Swaps in a minibinder against a Bacillus SCP2 domain

The target is an SCP2 sterol-binding domain-containing protein from Bacillus.

Target sequence: MKELLEQFASAVLREKHLRPILPSTPIYVCFQLDYELVFIKISTDGCEIFAKSQGRTDVWIKGDCETLQFIITGKERIRKLESENRIRLTGKLKDILLAEALFYLSEKRLSA

Starting binder sequence: SSKKLKKEVKENSKLIKSFKKLIKKLKKEMKSSGKPSKKAKKKLKRYKKILKLHKKDLRKFKKKHKKKLKNYDDEDYEDDYELQLQ

Modelled complex:
Amino acid sequence: MKELLEQFASAVLREKHLRPILPSTPIYVCFQLDYELVFIKISTDGCEIFAKSQGRTDVWIKGDCETLQFIITGKERIRKLESENRIRLTGKLKDILLAEALFYLSEKRLSA
Amino acid sequence: SSKKLKKEVKENSKLIKSFKKLIKKLKKEMKSSGKPSKKAKKKLKRYKKILKLHKKDLRKFKKKHKKKLKNYDDEDYEDDYELQLQ
């Protein structure tokens, strides 16, 4: 999970078209697999990945390994997986939609 | 609660406006290059899909909470609330 989030972080920095939607006030997205948590802070300055909560979580996404990988790699949209009951999702609508857009629209260089 | 909902609608509307600007800019770049590549067309399609779906989500959010903000009957709200809790 951490390695895929690092690839996402690099892709977001490379994608100039996504820069206008990057939040000036950071948002924190938590991915939960069973009892394992990984946090990603997303802002105009880029992304930072943490193993521990930084005191705030704006979007919380719980699912199995495959489903979380689909989200992070942009193979599937967060809201679609929620509608299929494959993830549990918590957060304000704006933060959820922003996270969905960033993960789905990030250009992945290592397609195959 | 009403103020919080209005703020969320406003924030989502700003995000949608930002996506419209992104799509417009991407379209201009594709026209400038003459023949857009297959990769550029696929990217534009994904951006348009996100915009369409987010507009739909915001409309559903507005409908759900418009009734609550305008002295709406709480029975419909309860059904939606249970669906969201799952």

All structures and binding effects described here are computational predictions, not measurements.

1. The starting binder, the first template, takes the swaps N12H and L85Q. Binder Asn12 rests against target Leu93 and Lys94 and hydrogen-bonds to the Lys94 backbone; Leu85, in a binder loop, has no lasting target contact. Predicted affinity falls sharply. His12 trades those contacts for target Leu97, while Gln85 stays free, so a poor fit of the ring is the likelier cause.

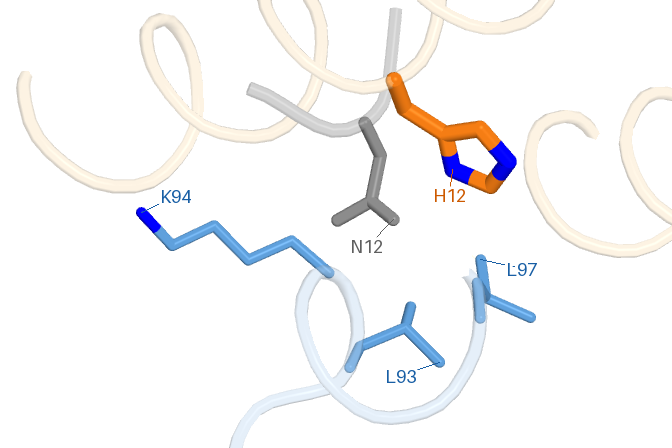
N12H beside target Leu93, Lys94 and Leu97, with the old side chain gray, the new one orange and target residues blue. Dashes in these pictures mark polar contacts in a single prediction; some don't hold up in repeat predictions, and the text doesn't count them.

2. N12D changes the same asparagine, while K49Y replaces a second-helix lysine near the like-charged target Arg77. The calculation disfavors this design. Asp12 keeps the asparagine's contacts, and Tyr49 lies against target Arg77 and Tyr104, so the contacts do not explain the decline.

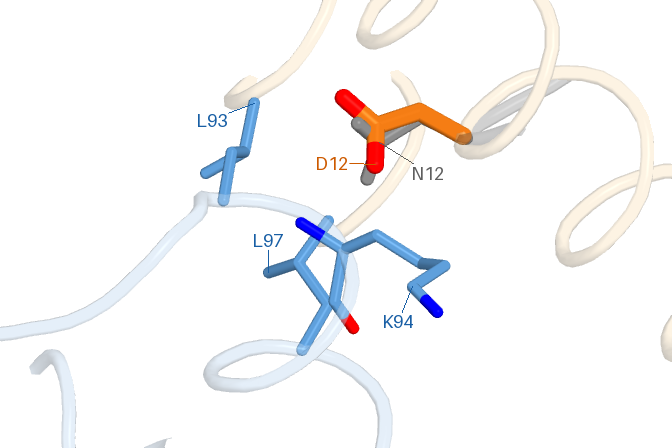
N12D with target Leu93, Lys94 and Leu97.

3. N12Y comes with H54F, which replaces a second-helix histidine that touches target Leu97 and hydrogen-bonds to Glu100. Predicted affinity is much lower. Tyr12 meets target Leu93 and Leu97 but leaves Lys94; Phe54 reaches target Ala101 but cannot bond to Glu100. Binder Glu8 also loses its contacts. Crowding at position 12 and the missing hydrogen bonds may both contribute.

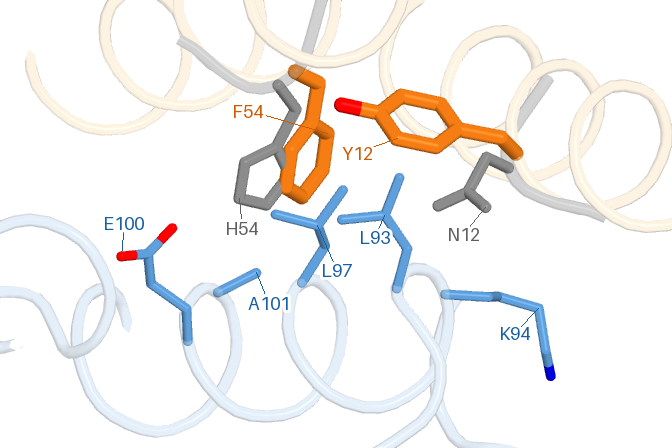
N12Y and H54F with target Leu93, Lys94, Leu97, Glu100 and Ala101.

4. F19M alters a first-helix ring lying against target Ile21, Ala101 and Leu105, and H54V alters the partner of target Glu100. The pair is predicted to weaken binding. Met19 retains only target Ile21, and Val54 only Leu97. Reduced nonpolar coverage, the lost hydrogen bond or both could be responsible.

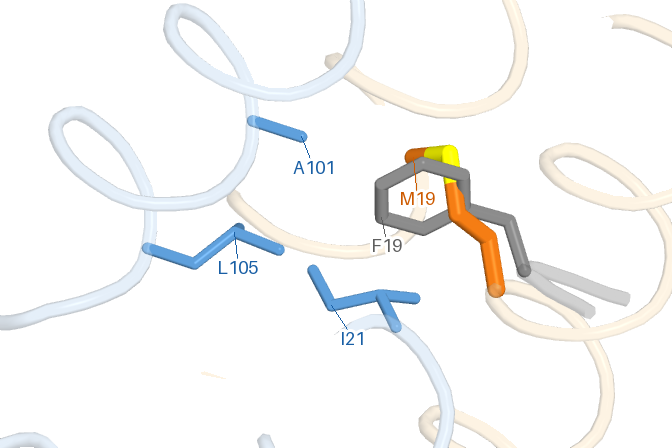
F19M with target Ile21, Ala101 and Leu105.

5. This design combines E8D and D57Q. Binder Glu8 touches target Lys92 and Leu93, bonding to the latter's backbone; binder Asp57 forms a salt bridge with target Arg79 and touches Leu97. Predicted affinity falls. The shorter Asp8 hardly reaches Lys92, and neutral Gln57 keeps Leu97 but holds Arg79 by a hydrogen bond without charge pairing. Either change might loosen this end of the interface.

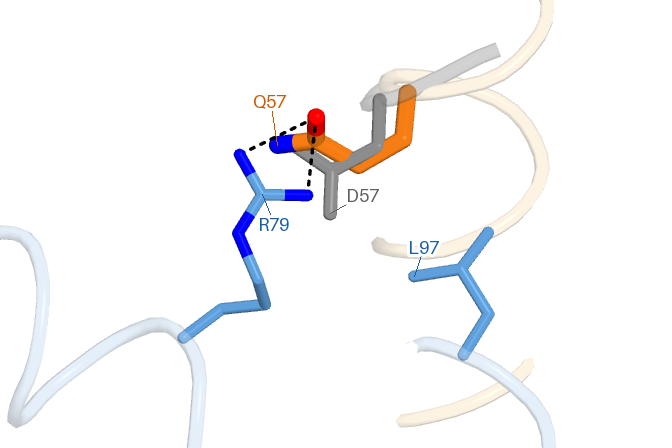
D57Q with target Arg79 and Leu97.

6. R46F replaces a second-helix arginine that leans on target Tyr104 and bonds to the backbones of Gly74 and Tyr104; D57E lengthens the partner of target Arg79. The design is strongly disfavored by the calculation. Phe46 touches target Tyr104 and Leu105 without those bonds, and binder Lys43 loses its polar contacts. Since Glu57 preserves the salt bridge, removing the arginine is probably the larger cost.

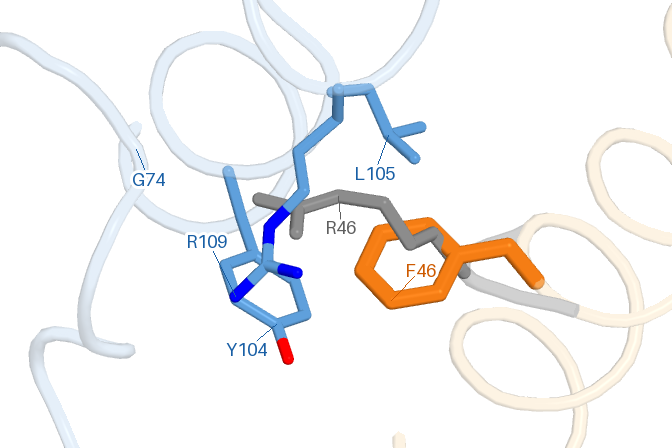
R46F with target Gly74, Tyr104, Leu105 and Arg109.

7. The swaps are L15I and K43H. Binder Leu15 sits among target Ile21, Leu97 and Leu98, while binder Lys43 pairs with target Glu15 and hydrogen-bonds to His17. Together the swaps are expected to reduce affinity greatly. Ile15 touches only target Lys94, and His43 merely rests on His17. Branching near the backbone may keep isoleucine off the nonpolar patch, compounding the lost salt bridge.

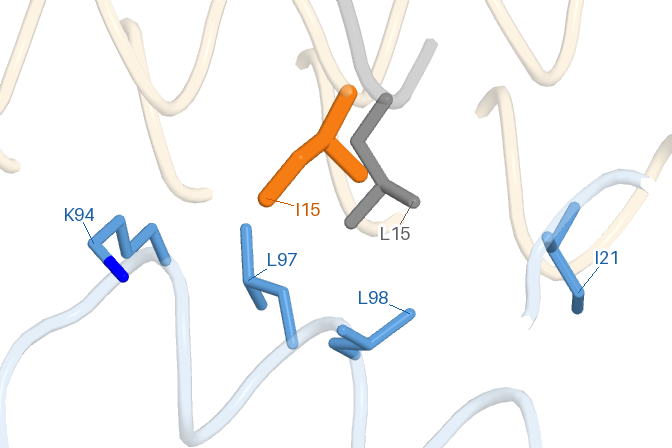
L15I with target Ile21, Lys94, Leu97 and Leu98.

8. S18W enlarges a first-helix serine that grazes target Ile21, and H54S shrinks the histidine beside target Leu97 and Glu100. Predicted affinity is lower. Trp18 settles against Ile21, but Ser54 scarcely reaches Leu97 and makes no bond to Glu100. Whatever the tryptophan adds seems insufficient to offset the losses.

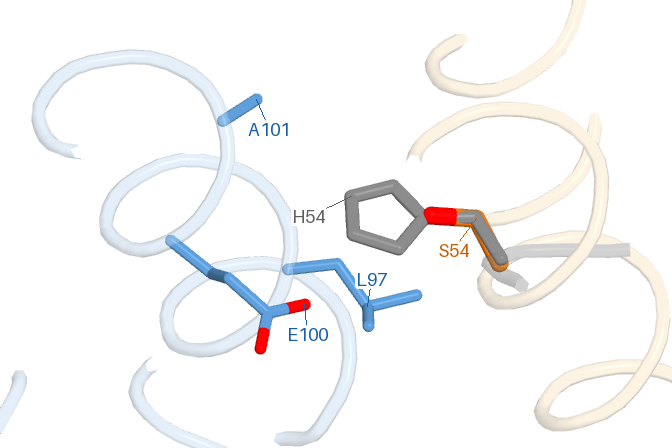
H54S with target Leu97, Glu100 and Ala101.

9. E8Q neutralizes the glutamate beside target Lys92 and Leu93; K39R replaces a second-helix lysine salt-bridged to target Glu107. The calculation disfavors the combination. Gln8 only brushes its neighbors, and Arg39 moves to target Leu110 and Ser111. Binder Lys42 and Arg46 now approach target Arg109, so repulsion may add to the cost of the missing bridge.

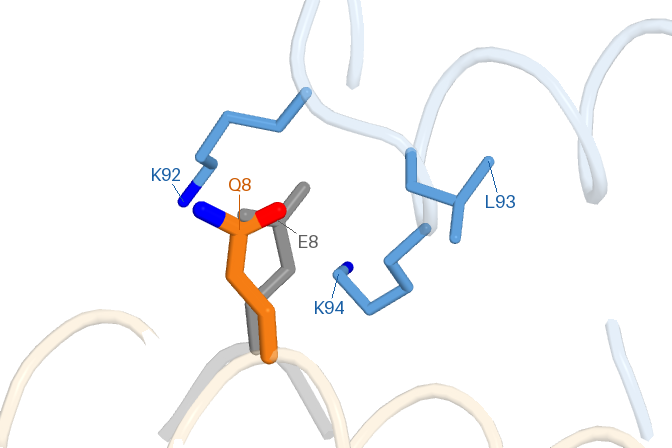
E8Q with target Lys92, Leu93 and Lys94.

10. S18K and L22V both change the first helix, where Ser18 grazes target Ile21 and Leu22 covers target His17, Pro20 and Ile21. Predicted affinity rises, and this design becomes the template. Val22 keeps the leucine's partners, while Lys18 only skims Pro20 and Ile21. A smaller nonpolar residue may sit more comfortably here, but the contacts give no clear explanation or way to divide the credit.

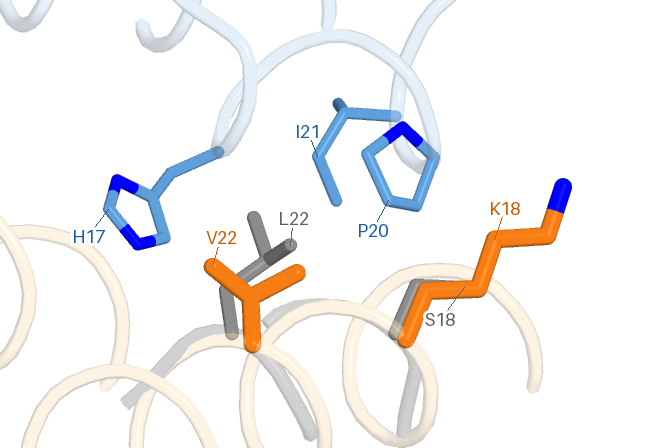
L22V and S18K with target His17, Pro20 and Ile21.

11. E8Q returns with E82D. In this template Glu8 rests on target Lys92, and binder loop residue Glu82 has no regular target partner. Predicted affinity is essentially unchanged, so the template stays. Gln8 touches Lys92 and bonds to the target Leu93 backbone, while Asp82 remains free. A negative charge at position 8 appears dispensable here.

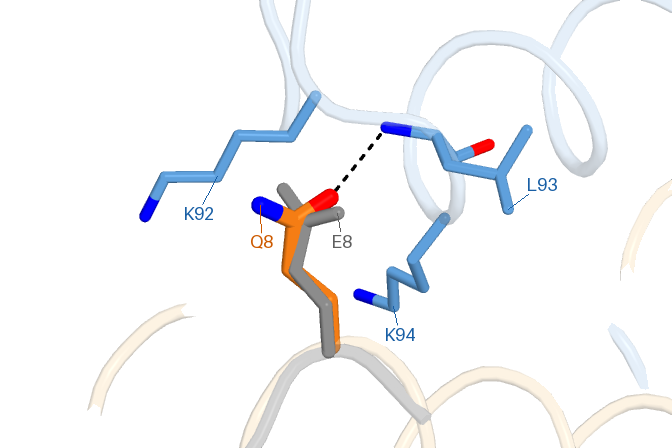
E8Q beside target Lys92, Leu93 and Lys94.

12. N12A removes the amide beside target Leu93 and Lys94, and L15Y replaces a leucine now touching target Leu97 and Leu98. The pair is predicted to strengthen binding, and both swaps enter the template. Ala12 keeps its neighbors without the backbone bond. Tyr15 spans target Ile21, Lys94, Leu97 and Leu98 and hydrogen-bonds to the Leu97 backbone. Its broader reach plausibly helps, perhaps with alanine making room, though neither swap is tested alone.

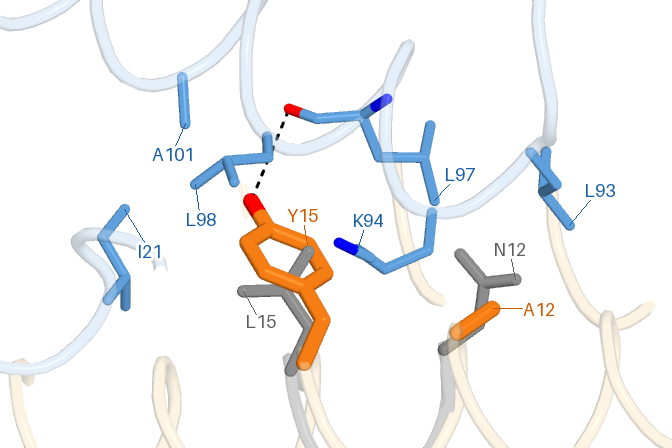
L15Y and N12A with target Ile21, Leu93, Lys94, Leu97 and Leu98.

13. This design carries E11D and Y47F. Binder Glu11 forms a salt bridge with target Lys92 and touches Lys94; binder Tyr47 bonds to target Glu15 and lies against Leu18 and Leu105. Predicted affinity holds level, and neither swap is kept. Asp11 retains only Lys94, while Phe47 contacts target His17, Leu18 and Leu105. The lost polar links seem to contribute little.

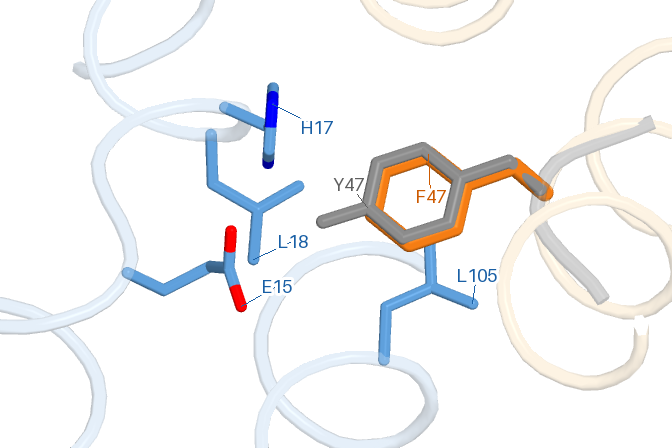
Y47F with target Glu15, His17, Leu18 and Leu105.

14. A12F enlarges the alanine against target Leu93 and Lys94, and D57G removes the side chain paired with target Arg79. Predicted affinity falls steeply. Phe12 shifts from Lys94 to target Leu97, against which binder Tyr15 no longer packs, and Gly57 makes only faint contact. The ring probably crowds its neighbor, while glycine forfeits the salt bridge and may destabilize the helix.

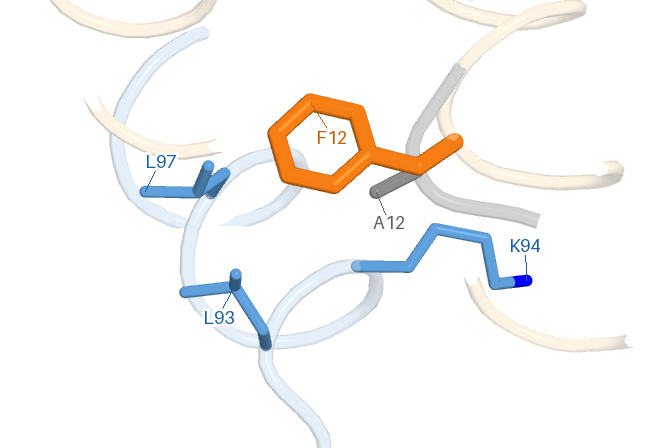
A12F with target Leu93, Lys94 and Leu97.

15. E29H changes a first-helix glutamate bonded to target His17; H54M changes the histidine that touches target Leu97 and Ala101 and bonds to Glu100. These swaps are expected to reduce affinity. His29 rests on His17 and Met54 on Leu97, neither with a hydrogen bond. Each replacement of binder His54 loses the Glu100 bond, suggesting that it matters, although another swap is always present.

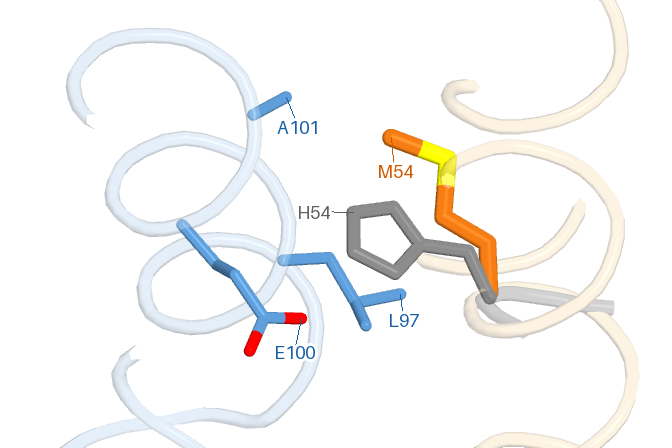
H54M with target Leu97, Glu100 and Ala101.

16. F19L alters the ring against target Ile21 and Leu105, and Y47F removes the hydroxyl bonded to target Glu15. The calculation shows no real preference, leaving the template in place. Leu19 only grazes Ile21, while Phe47 covers target His17, Leu18 and Leu105. This template apparently tolerates less contact at position 19, possibly because binder Tyr15 also covers Ile21.

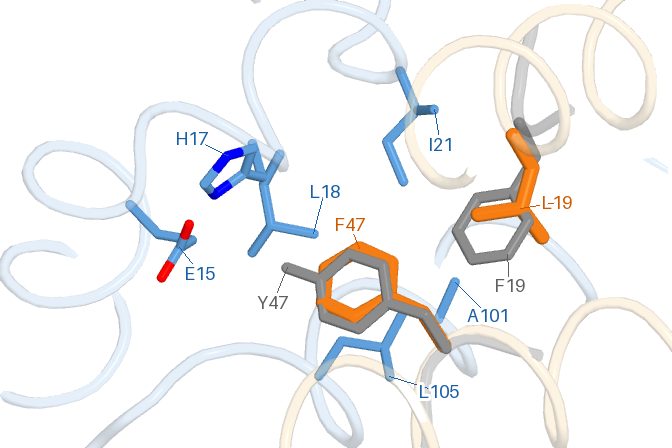
Y47F and F19L with target Glu15, His17, Leu18, Ile21 and Leu105.

17. E8D and D57Q recur on the current template, where Glu8 meets target Lys92 and the Leu93 backbone, and Asp57 pairs with target Arg79. Predicted affinity is about the same, and the swaps are not adopted. Asp8 again withdraws, and Gln57 hydrogen-bonds to Arg79. These contacts match those in design 5, so the pair's cost seems to depend on the surrounding sequence.

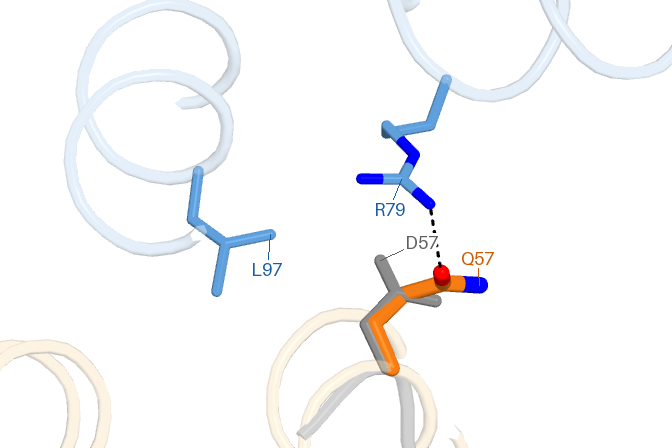
D57Q beside target Arg79 and Leu97.

18. A12H and F61Q change two binder residues that touch target Leu93, one from each helix; Ala12 also meets target Lys94. Predicted affinity is far lower. His12 moves to target Leu97, Gln61 scarcely reaches Leu93, and binder Glu8 and Glu11 let go of target Lys92. A ring at position 12 again seems disruptive, and uncovering Leu93 may add to the penalty.

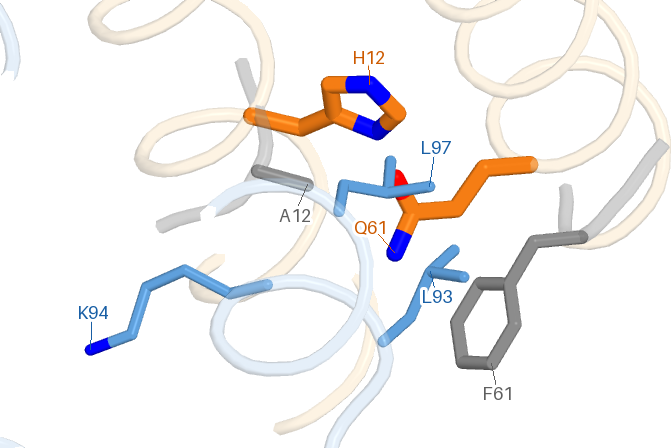
A12H and F61Q with target Leu93, Lys94 and Leu97.

19. E11D shortens the glutamate contacting target Lys92 and Lys94, while K45R changes a second-helix lysine with no consistent target partner. Predicted affinity hardly moves, and the template stands. Asp11 keeps Lys94 but loses the Lys92 salt bridge, and Arg45 stays unengaged. As in design 13, that bridge looks expendable.

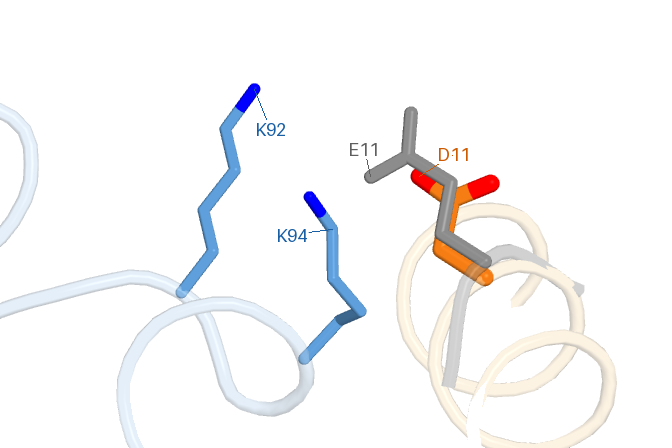
E11D with target Lys92 and Lys94.

The best design overall is design 12, which carries N12A, L15Y, S18K and L22V. Its predicted affinity is much higher than the starting binder's, and its interface is modelled with confidence.

Final binder sequence: SSKKLKKEVKEASKYIKKFKKVIKKLKKEMKSSGKPSKKAKKKLKRYKKILKLHKKDLRKFKKKHKKKLKNYDDEDYEDDYELQLQ

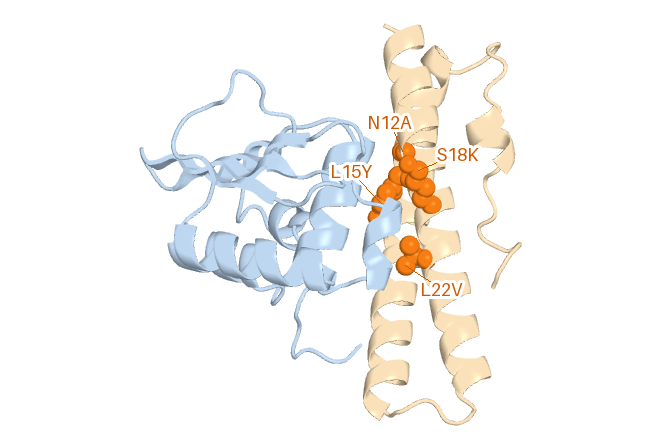
The whole final complex, with the target pale blue, the binder pale orange and side chains that differ from the start as orange spheres.

The predictions favor two helices covering the target's nonpolar surface around Ile21, Leu93, Leu97, Leu98 and Leu105. On the binder's first helix, they prefer a small Ala12 together with Tyr15, whose ring spans that surface and which bonds to the target backbone. Compact, nonpolar Val22 is favored in company with Lys18. On the second helix, they support keeping Arg46 for backbone hydrogen bonds, His54 for target Glu100, Lys43 for target Glu15, and Phe61 over target Leu93. Binder position 57 suits a polar partner for target Arg79, and position 47 accepts tyrosine or phenylalanine. Binder positions 8, 11 and 19 tolerate conservative swaps in the final template.

The clearest thing to avoid is a ring at binder position 12, since every design with one is strongly disfavored by the calculation. The predictions also argue against isoleucine at 15, phenylalanine at 46, glycine at 57 and residues at 54 that lose the bond to target Glu100. Because every swap comes paired with another, these preferences for single positions remain inferences.